# Mutations in a minibinder against hypoxanthine phosphoribosyltransferase

The target is a bacterial hypoxanthine phosphoribosyltransferase, a purine salvage enzyme from the Terrabacteria group. Its site comprises a strand, a helix face and nearby loops. All structures and binding outcomes here come from computation, and none is measured.

Target sequence: MNYVLDKVLIDGESIKKRVRELGEEITRDYSGKQPITLCILRGAIPFFADLIREIDLPVTVDTITVSSYGSGTTSGSLKVISDMRTDVKGRDVIVVDDIIDSGKTSLALNNMLVERGASSVTTCALLDKPSRRVVDVKGDYVGFAIPDEFVVGYGLDWDEKFRNLPDVYTLKPCE

Starting binder, 81 residues: SRRRDRERDRRLVAELERLVAEAARLEPDELDAYERRARAAFARHGNPPPLAIIFLRRSSGEGWLPSFIFRDSRGDLMIVV

Here is the predicted structure of the unmutated complex.
């Protein structure tokens, strides 16, 4: 099945405005602190790059690469491909992701970071697809709640395509 | 062999996923026995003990959401939720 871009779901100007609002909110909530902002590679790269420049606090930047592992389509098993470098003991960590759908990645990373001694762990996601949730988690900072549709752009991909688009698009099948 | 190691890893993960599903019905006084059973699973599969087993209470108030944090046969960090 081939797919083509359908329509702009969230345009780049709306994203820019919302990212500024999220950055202002995080700035207020973490006043007087130096949080670790942790980018979940690769889909969150554009969002992360834009978001951290809207946080008016000293931040520590780090990244983590994970892959899904397991026997089923609903598996919550993660393998850490490339771990973060920063020691999180006693630190406030903001995990930055492109989308929360099932919530299992967020749950796994939250638990890992708490086990490593983080004082707090929150999740900031550009997109939330709550209709797909399979665990009881939610984003602490959410850009946009979206319907149950396939989306690409602004870091999100289909088959390693479309990550560099400035907008978030829906996809539709073509002949 | 590396093929046998990957098979052992897959079997351990599959058992841990079943244990996660079982935790949904556990009472608080059953957690110690469950944790012992879960740790025994690592040994049965020839794996070192887990780095941590974390229990979160489900929002319904019934059952638990465990997380297993461990290294697989190759030393790679794994998290099963």
């Amino acid at each position: 099945m081939n797919y083509v871009l359908d329509k702009v779901l969230i345009d780049g100007e709306s994203i820019k405005k919302r990212v500024r609002e999220l950055g202002e909110e995080i700035t207020r909530d973490y006043s007087g602190k130096q949080p670790i902002t942790l980018c979940i590679l690769r889909g969150a790269i554009p969002f992360f790059a834009d978001l951290i420049r809207e946080i008016d606090l000293p931040v520590t930047v780090d990244t983590i690469t994970v892959s899904s592992y397991g026997s089923g389509t609903t598996s919550g098993s993660l393998k850490v491909i490339s771990d973060m470098r920063t020691d999180v003991k006693g630190r406030d960590v903001i995990v930055v992701d492109d989308i929360i759908d099932s919530g299992k990645t967020s749950l796994a990373l939250n638990n890992m970071l708490v086990e490593r001694g983080a004082s707090s762990v929150t999740t900031c996601a550009l997109l939330d697809k709550p209709s797909r949730r399979v665990v009881d988690v939610k984003g602490d900072y959410v850009g946009f709640a979206i319907p149950d549709e396939f989306v690409v752009g602004y870091g999100l991909d289909w088959d390693e395509k479309f990550r560099n688009l400035p907008d978030v698009y829906t996809l539709k099948p073509c002949e | 062999s590396r093929r046998r190691d990957r098979e052992r890893d897959r079997r351990l993960v599959a058992e841990l996923e079943r244990l996660v599903a079982e935790a949904a019905r556990l009472e608080p006084d059953e957690l110690d026995a469950y944790e012992r059973r879960a740790r025994a699973a690592f040994a049965r599969h020839g794996n070192p003990p887990p780095l941590a087993i974390i229990f979160l209470r489900r929002s319904s108030g019934e059952g638990w959401l465990p997380s297993f944090i461990f290294r697989d046969s190759r030393g790679d960090l794994m998290i099963v939720v």

The binder's third strand pairs with the target strand Ser77 to Val80, while its first two strands face the target helix bearing Asn111, Met112 and Glu115. Each step mutates the current lead, the best binder so far, and is compared with it.

## Step 1: p.Asp76Glu + p.Leu77Ala

In the binder's third strand, Asp76 forms a salt bridge with target Lys79, and Leu77 packs against target Val80 and pairs with its backbone. The variant underperforms badly in silico. It cannot be placed reliably, so its contacts are unknown; a longer acid or a smaller hydrophobe may disturb the strand pairing.

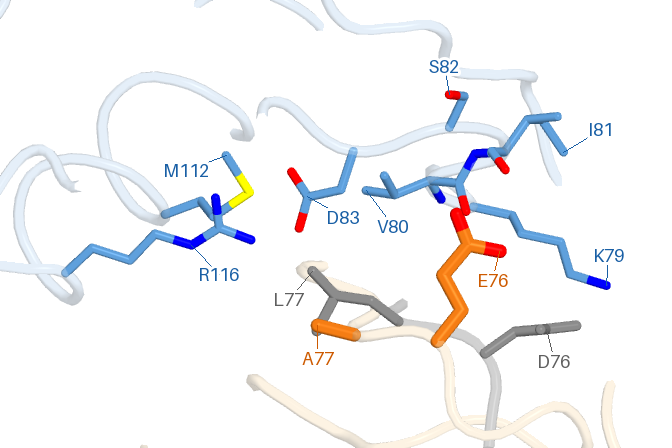
Binder p.Asp76Glu + p.Leu77Ala, overlaid on the earlier pose near target Lys79 and Val80, with old side chains gray, new ones orange and target residues blue. Throughout, dashed lines are the polar contacts of just the one model drawn; the text follows the consensus of the predictions, so the two can differ.

## Step 2: p.Ser59Asn + p.Leu77Phe

Binder loop residue Ser59 hydrogen-bonds to target Asp136, and Leu77 rests on target Val80. Predicted affinity is much lower. No dependable pose emerges, though either larger side chain could crowd its partner.

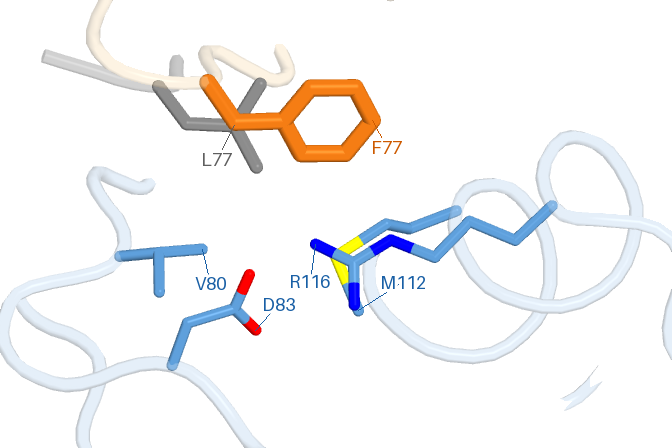
Binder p.Leu77Phe near target Val80, Met112 and Arg116.

## Step 3: p.Arg6Glu + p.Leu56Gln

Arg6, in the binder's first helix, grazes target Tyr69, while Leu56, in its first strand, grazes target Leu107 and Asn111. Predicted binding is improved, and the variant becomes the current lead. Gln56 hydrogen-bonds to target Asn111, Glu6 stays peripheral, and binder Ile69 loses its packing on target Met112. Pairing an amide with an amide plausibly helps, although the charge reversal may also contribute.

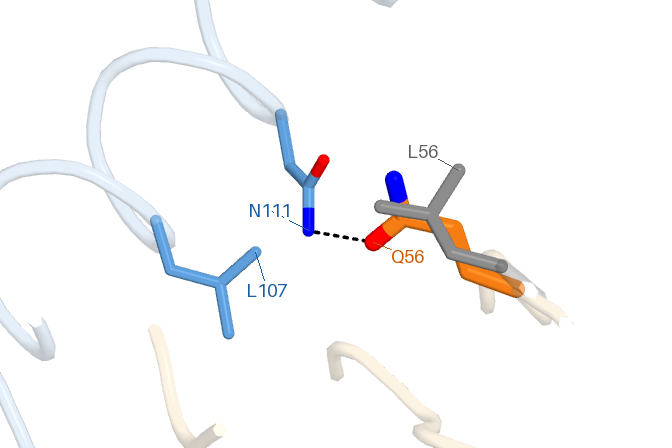
Binder p.Leu56Gln beside target Leu107 and Asn111.

## Step 4: p.Glu17Phe + p.Leu77Met

Glu17, in the binder's first helix, hydrogen-bonds to target Ser75 and Ser77; binder Leu77 adjoins target Val80. This pair underperforms in silico. Met77 preserves the packing and backbone pairing, whereas Phe17 merely lies against target Ser75, Gly76 and Ser77. The likely cost is that an aromatic ring cannot replace the carboxylate's hydrogen bonds.

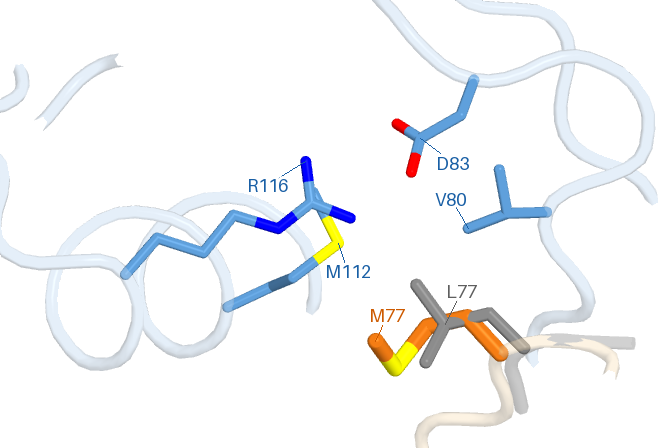
Binder p.Leu77Met near target Val80, Met112 and Arg116.

## Step 5: p.Asp76Asn + p.Val81Ser

Binder Asp76 pairs with the charge of target Lys79, and the terminal Val81 packs on target Gly76, Leu107 and Ala108. Predicted affinity falls sharply. Asn76 still touches the lysine, but neither it nor binder Asp72 forms a salt bridge there. Ser81 trades hydrophobic packing for hydrogen bonding to the target Gly76 backbone. Both losses probably matter.

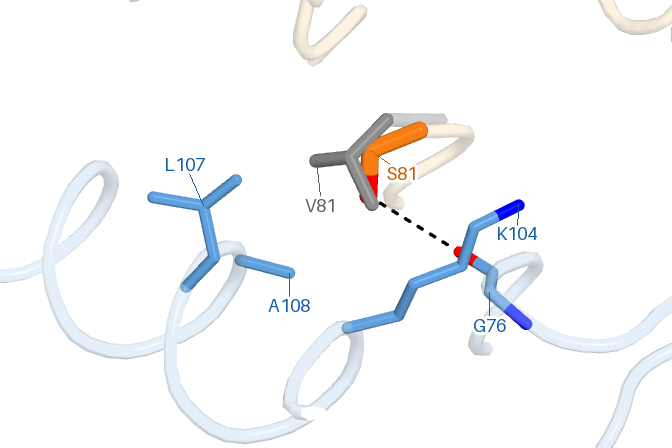
Binder p.Val81Ser among target Gly76, Lys104, Leu107 and Ala108.

## Step 6: p.Leu51Tyr + p.Ile69Asp

Leu51, in the binder's first strand, brushes target Glu115, and Ile69, in its second, packs against it. Predicted binding is greatly reduced. The pose is too uncertain to interpret, but repulsion between binder Asp69 and the glutamate is a reasonable suspicion.

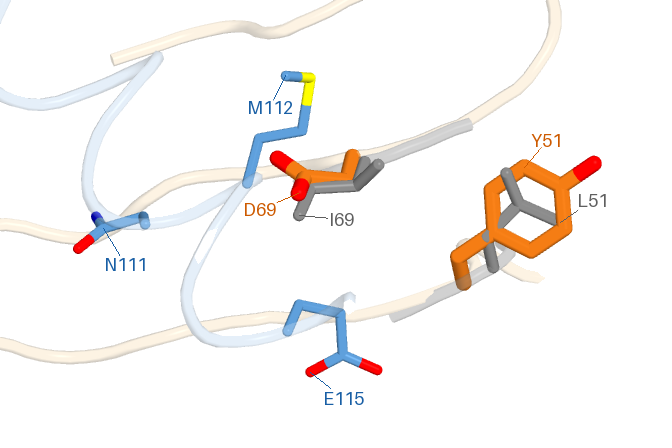
Binder p.Leu51Tyr + p.Ile69Asp near target Asn111, Met112 and Glu115.

## Step 7: p.Phe55Leu + p.Pro66Ala

Phe55 and Pro66 occupy the binder's first and second strands, without persistent target contact. The variant outperforms the current lead in silico and replaces it. Neither new residue engages the target, so contacts do not explain the gain. Removing proline restores a backbone hydrogen-bond donor, which might steady the binder's sheet.

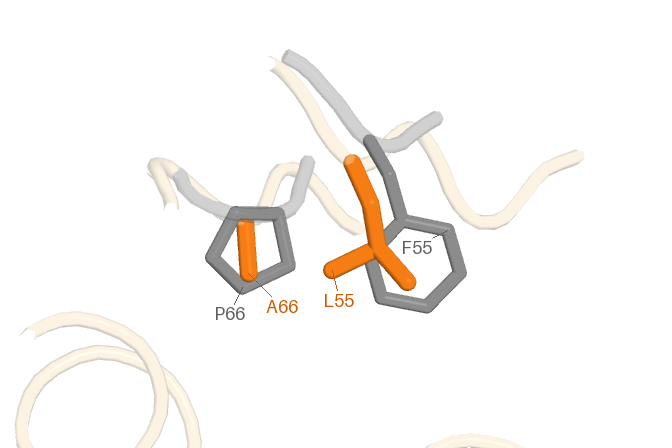
Binder p.Phe55Leu + p.Pro66Ala, with no target residue near enough to draw.

## Step 8: p.Ile54Asn + p.Met78Leu

Binder Ile54, in the first strand, packs on target Asn111, and Met78, in the third, on target Tyr69 and Lys79. Predicted affinity is lower. Leu78 keeps both partners, but Asn54 only skims the target helix. Binder Gln56 loses its hydrogen bond, Asp72 its salt bridge and Val80 its packing on target Ser77, suggesting a general loosening.

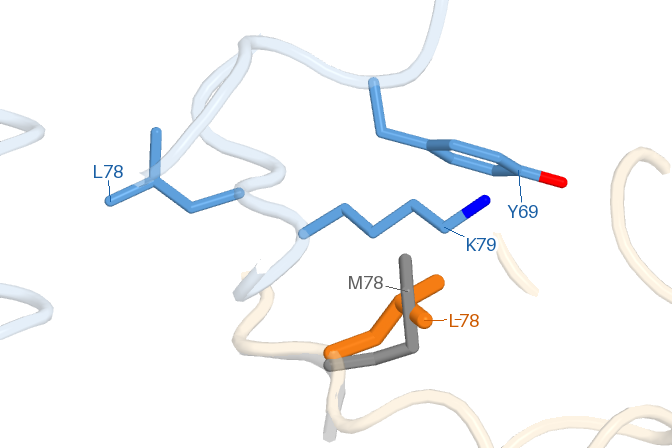
Binder p.Met78Leu beside target Tyr69, Leu78 and Lys79.

## Step 9: p.Ser67Thr + p.Arg74Gln

Ser67, in the binder's second strand, hydrogen-bonds to target Asn111; binder loop residue Arg74 has no lasting target contact. Predicted affinity is higher, and both mutations enter the current lead. Thr67 retains the bond and adds packing on the asparagine, while Gln74 stays clear of the target. Threonine's extra methyl group and preference for strands could explain the gain, though its effect is not isolated.

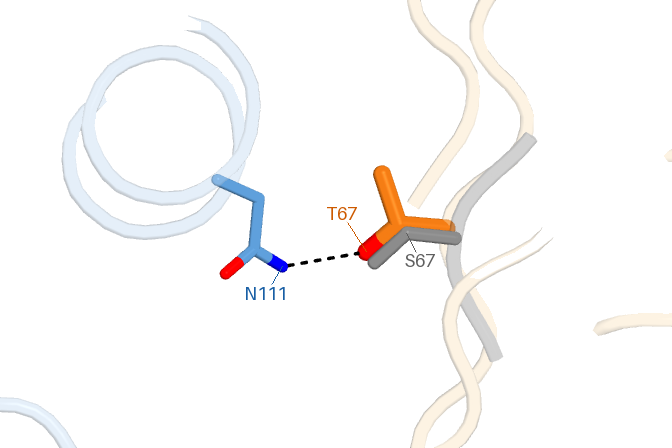
Binder p.Ser67Thr beside target Asn111.

## Step 10: p.Met78Phe + p.Val80Ile

In the binder's third strand, Met78 packs on target Tyr69, Leu78 and Lys79, and Val80 on target Ser77. Predicted binding is essentially unchanged, so the current lead stays. Phe78 keeps the tyrosine and lysine contacts, and Ile80 keeps the serine. These hydrophobic replacements appear tolerated, even though binder Asp72 loses its salt bridge.

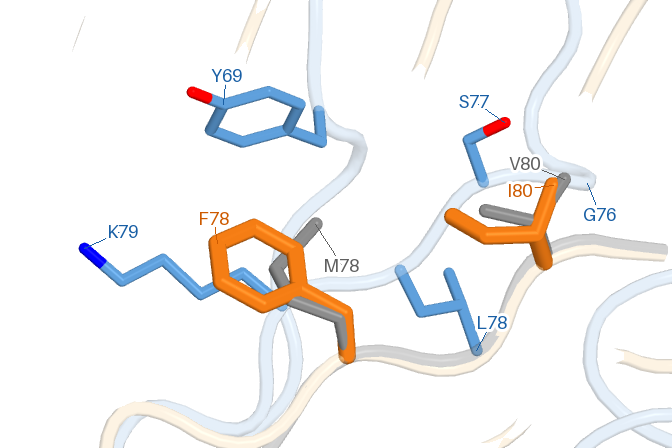
Binder p.Met78Phe + p.Val80Ile near target Tyr69, Ser77, Leu78 and Lys79.

## Step 11: p.Gln56Met + p.Met78Ala

Binder Gln56 hydrogen-bonds to target Asn111, and Met78 spans target Tyr69, Leu78 and Lys79. The variant underperforms in silico. Met56 loses the bond, and Ala78 reaches only the tyrosine. Binder Asp72 gains packing and a hydrogen bond with that tyrosine, apparently too little to compensate.

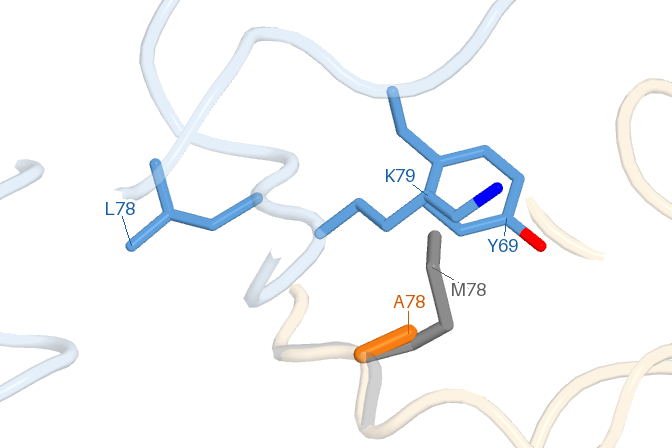
Binder p.Met78Ala near target Tyr69, Leu78 and Lys79.

## Step 12: p.Val13Asp + p.Ile69Tyr

Val13, in the binder's first helix, packs on target Tyr69; binder Ile69 now touches both target Met112 and Glu115. Predicted binding is reduced. Both replacements keep these contacts, and binder Tyr69 adds a hydrogen bond to target Arg116. However, binder Glu17 loses its bond to target Ser77, and Asp72 its salt bridge. A carboxylate may suit the target's aromatic ring less well than valine does.

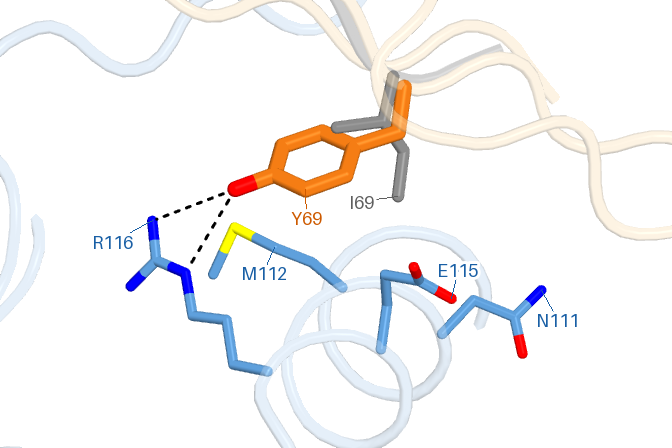
Binder p.Ile69Tyr near target Met112, Glu115 and Arg116.

## Step 13: p.Met78Ser + p.Val81Phe

Binder Met78 covers target Tyr69, Leu78 and Lys79, while Val81 sits among target Gly76, Lys104, Leu107 and Ala108. Predicted affinity is far lower. Ser78 makes only glancing contact. Phe81 gains a backbone bond to target Gly76 and packing on the target strand, but leaves Leu107. Binder Asp76 loses its salt bridge, and Glu17 its bond to target Ser77. Lost bulk at one position and excess at the other may shift the strand.

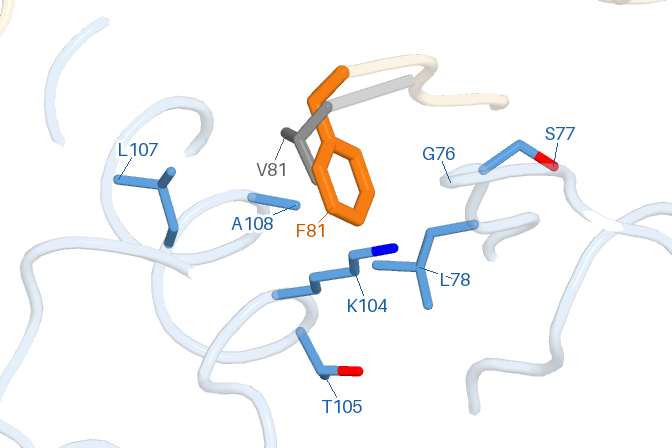
Binder p.Val81Phe among target Gly76, Ser77, Leu78, Lys104 and Ala108.

## Step 14: p.Asp9Tyr + p.Val80Lys

Asp9, in the binder's first helix, scarcely reaches target Tyr69, and binder Val80 packs on target Ser77. The variant underperforms by a wide margin in silico. Tyr9 packs on the target tyrosine as binder Val13 loses that contact. Lys80 still touches the serine but lies near the like-charged target Lys104. Repulsion and displacement may both contribute, and binder Glu17 and Asp72 also lose polar contacts.

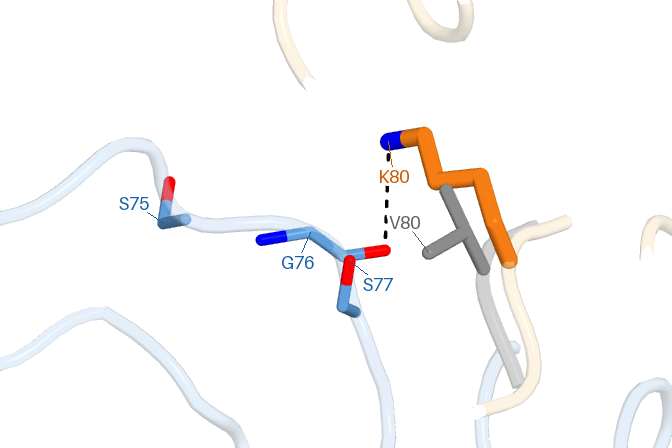
Binder p.Val80Lys beside target Ser75, Gly76 and Ser77.

## Step 15: p.Glu17Gln + p.Asp76Tyr

Binder Glu17 bonds to target Ser75 and Ser77, and Asp76 to target Lys79. Predicted binding drops steeply. The variant has no trustworthy pose; removing both carboxylates presumably weakens these polar anchors.

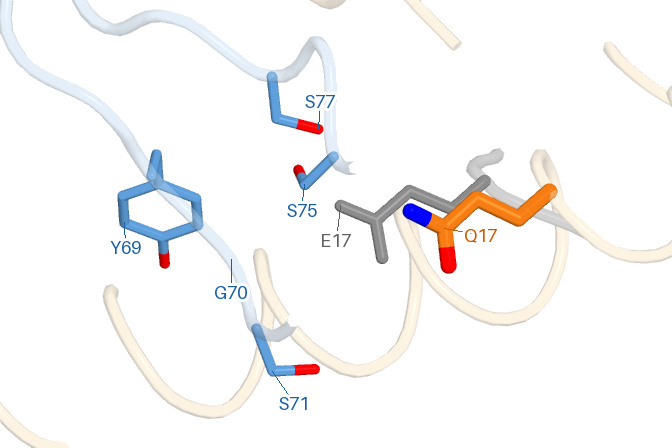
Binder p.Glu17Gln, overlaid on the earlier pose near target Tyr69, Ser75 and Ser77.

## Step 16: p.Ile54Arg + p.Met78Lys

Binder Ile54 rests on target Asn111, and Met78 on target Tyr69, Leu78 and Lys79. Predicted affinity decreases. Arg54 adds a hydrogen bond to the asparagine and a salt bridge to target Glu115. Lys78 hydrogen-bonds to the tyrosine but leaves target Leu78, and binder Asp72 loses its salt bridge. The new bonds may not repay the cost of partly burying charges, particularly beside target Lys79.

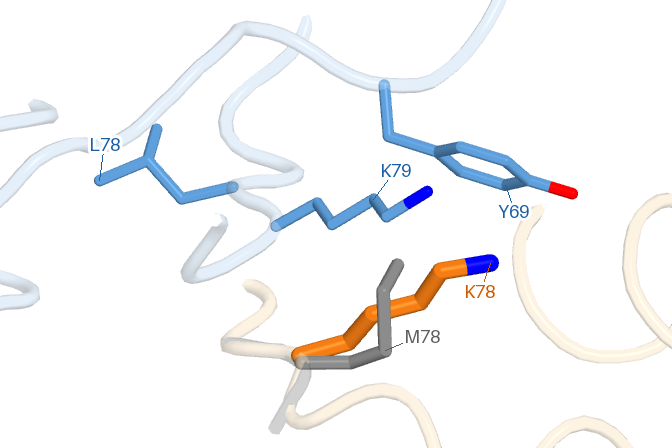
Binder p.Met78Lys beside target Tyr69, Leu78 and Lys79.

## Step 17: p.Glu17Asp + p.Arg58Leu

Binder Glu17 links target Ser75 and Ser77, while binder loop residue Arg58 grazes target Val134. The pair underperforms the current lead in silico. Asp17 bonds only to Ser75, probably because it is shorter. Leu58 has no stable target contact, although binder Leu65 gains packing on target Leu107.

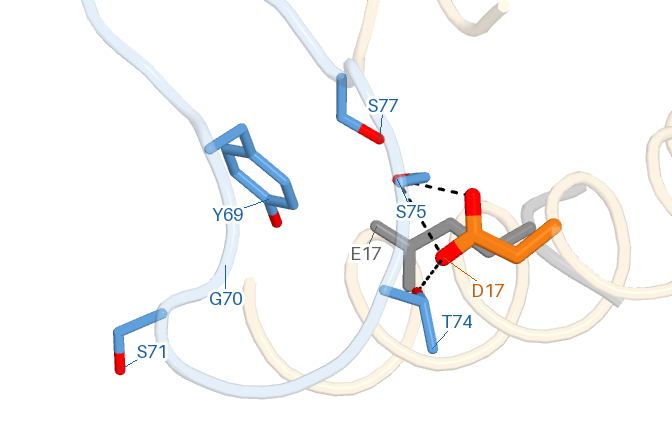
Binder p.Glu17Asp near target Ser75 and Ser77.

## Step 18: p.Glu6Gln + p.Arg58Phe

Binder Glu6 and Arg58 lightly touch target Tyr69 and Val134, respectively. Predicted binding is reduced. Gln6 stays marginal, Phe58 does not engage the target, and binder Leu65 again meets target Leu107. The contacts offer little explanation, but this step and the previous one hint that binder position 58 disfavors hydrophobes.

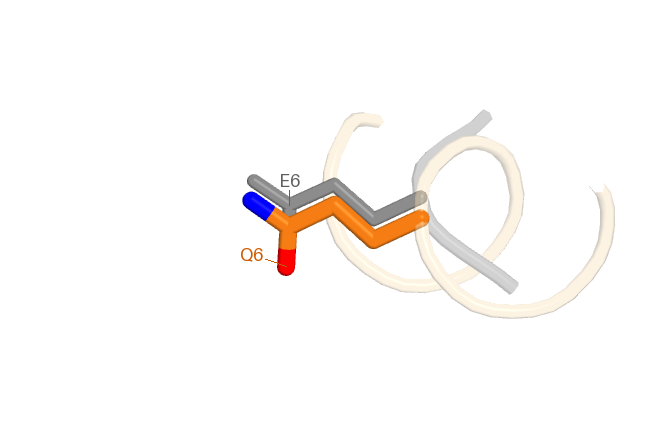
Binder p.Glu6Gln, with no target residue near enough to draw.

## Final design and target preferences

The best design, from step 9, carries p.Arg6Glu + p.Phe55Leu + p.Leu56Gln + p.Pro66Ala + p.Ser67Thr + p.Arg74Gln. It far outperforms the starting binder in silico, and its interface is modelled with confidence.

Final sequence: SRRRDEERDRRLVAELERLVAEAARLEPDELDAYERRARAAFARHGNPPPLAIILQRRSSGEGWLATFIFRDSQGDLMIVV

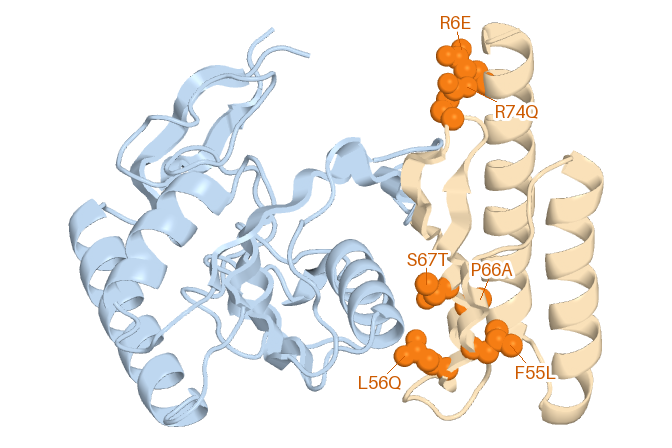
The final complex, with the target pale blue, the binder pale orange and side chains that differ from the start as orange spheres.

Because the mutations come in pairs, individual preferences remain inferences. The predictions favor an intact third strand in the binder, with Leu77 and Ile79 paired to the backbone of target Val80 and Leu78. Along it, they favor aspartate at 76 against target Lys79, a large hydrophobe at 78, valine or isoleucine at 80, and valine at 81 near target Leu107 and Ala108.

Against the target helix, the predictions favor neutral hydrogen-bonding side chains for Asn111, namely binder Gln56 and Thr67, flanked by isoleucines at 54 and 69. Elsewhere, binder Glu17 reaches target Ser75 and Ser77, Val13 covers target Tyr69, and Ser59 bonds to target Asp136.

The predictions argue against shortening or neutralizing binder Glu17, replacing its Asp76, shrinking its position 78, or putting serine or phenylalanine at 81. They also disfavor like charges near target Lys79, Lys104 and Glu115, and added polar bonds that come at the expense of existing packing.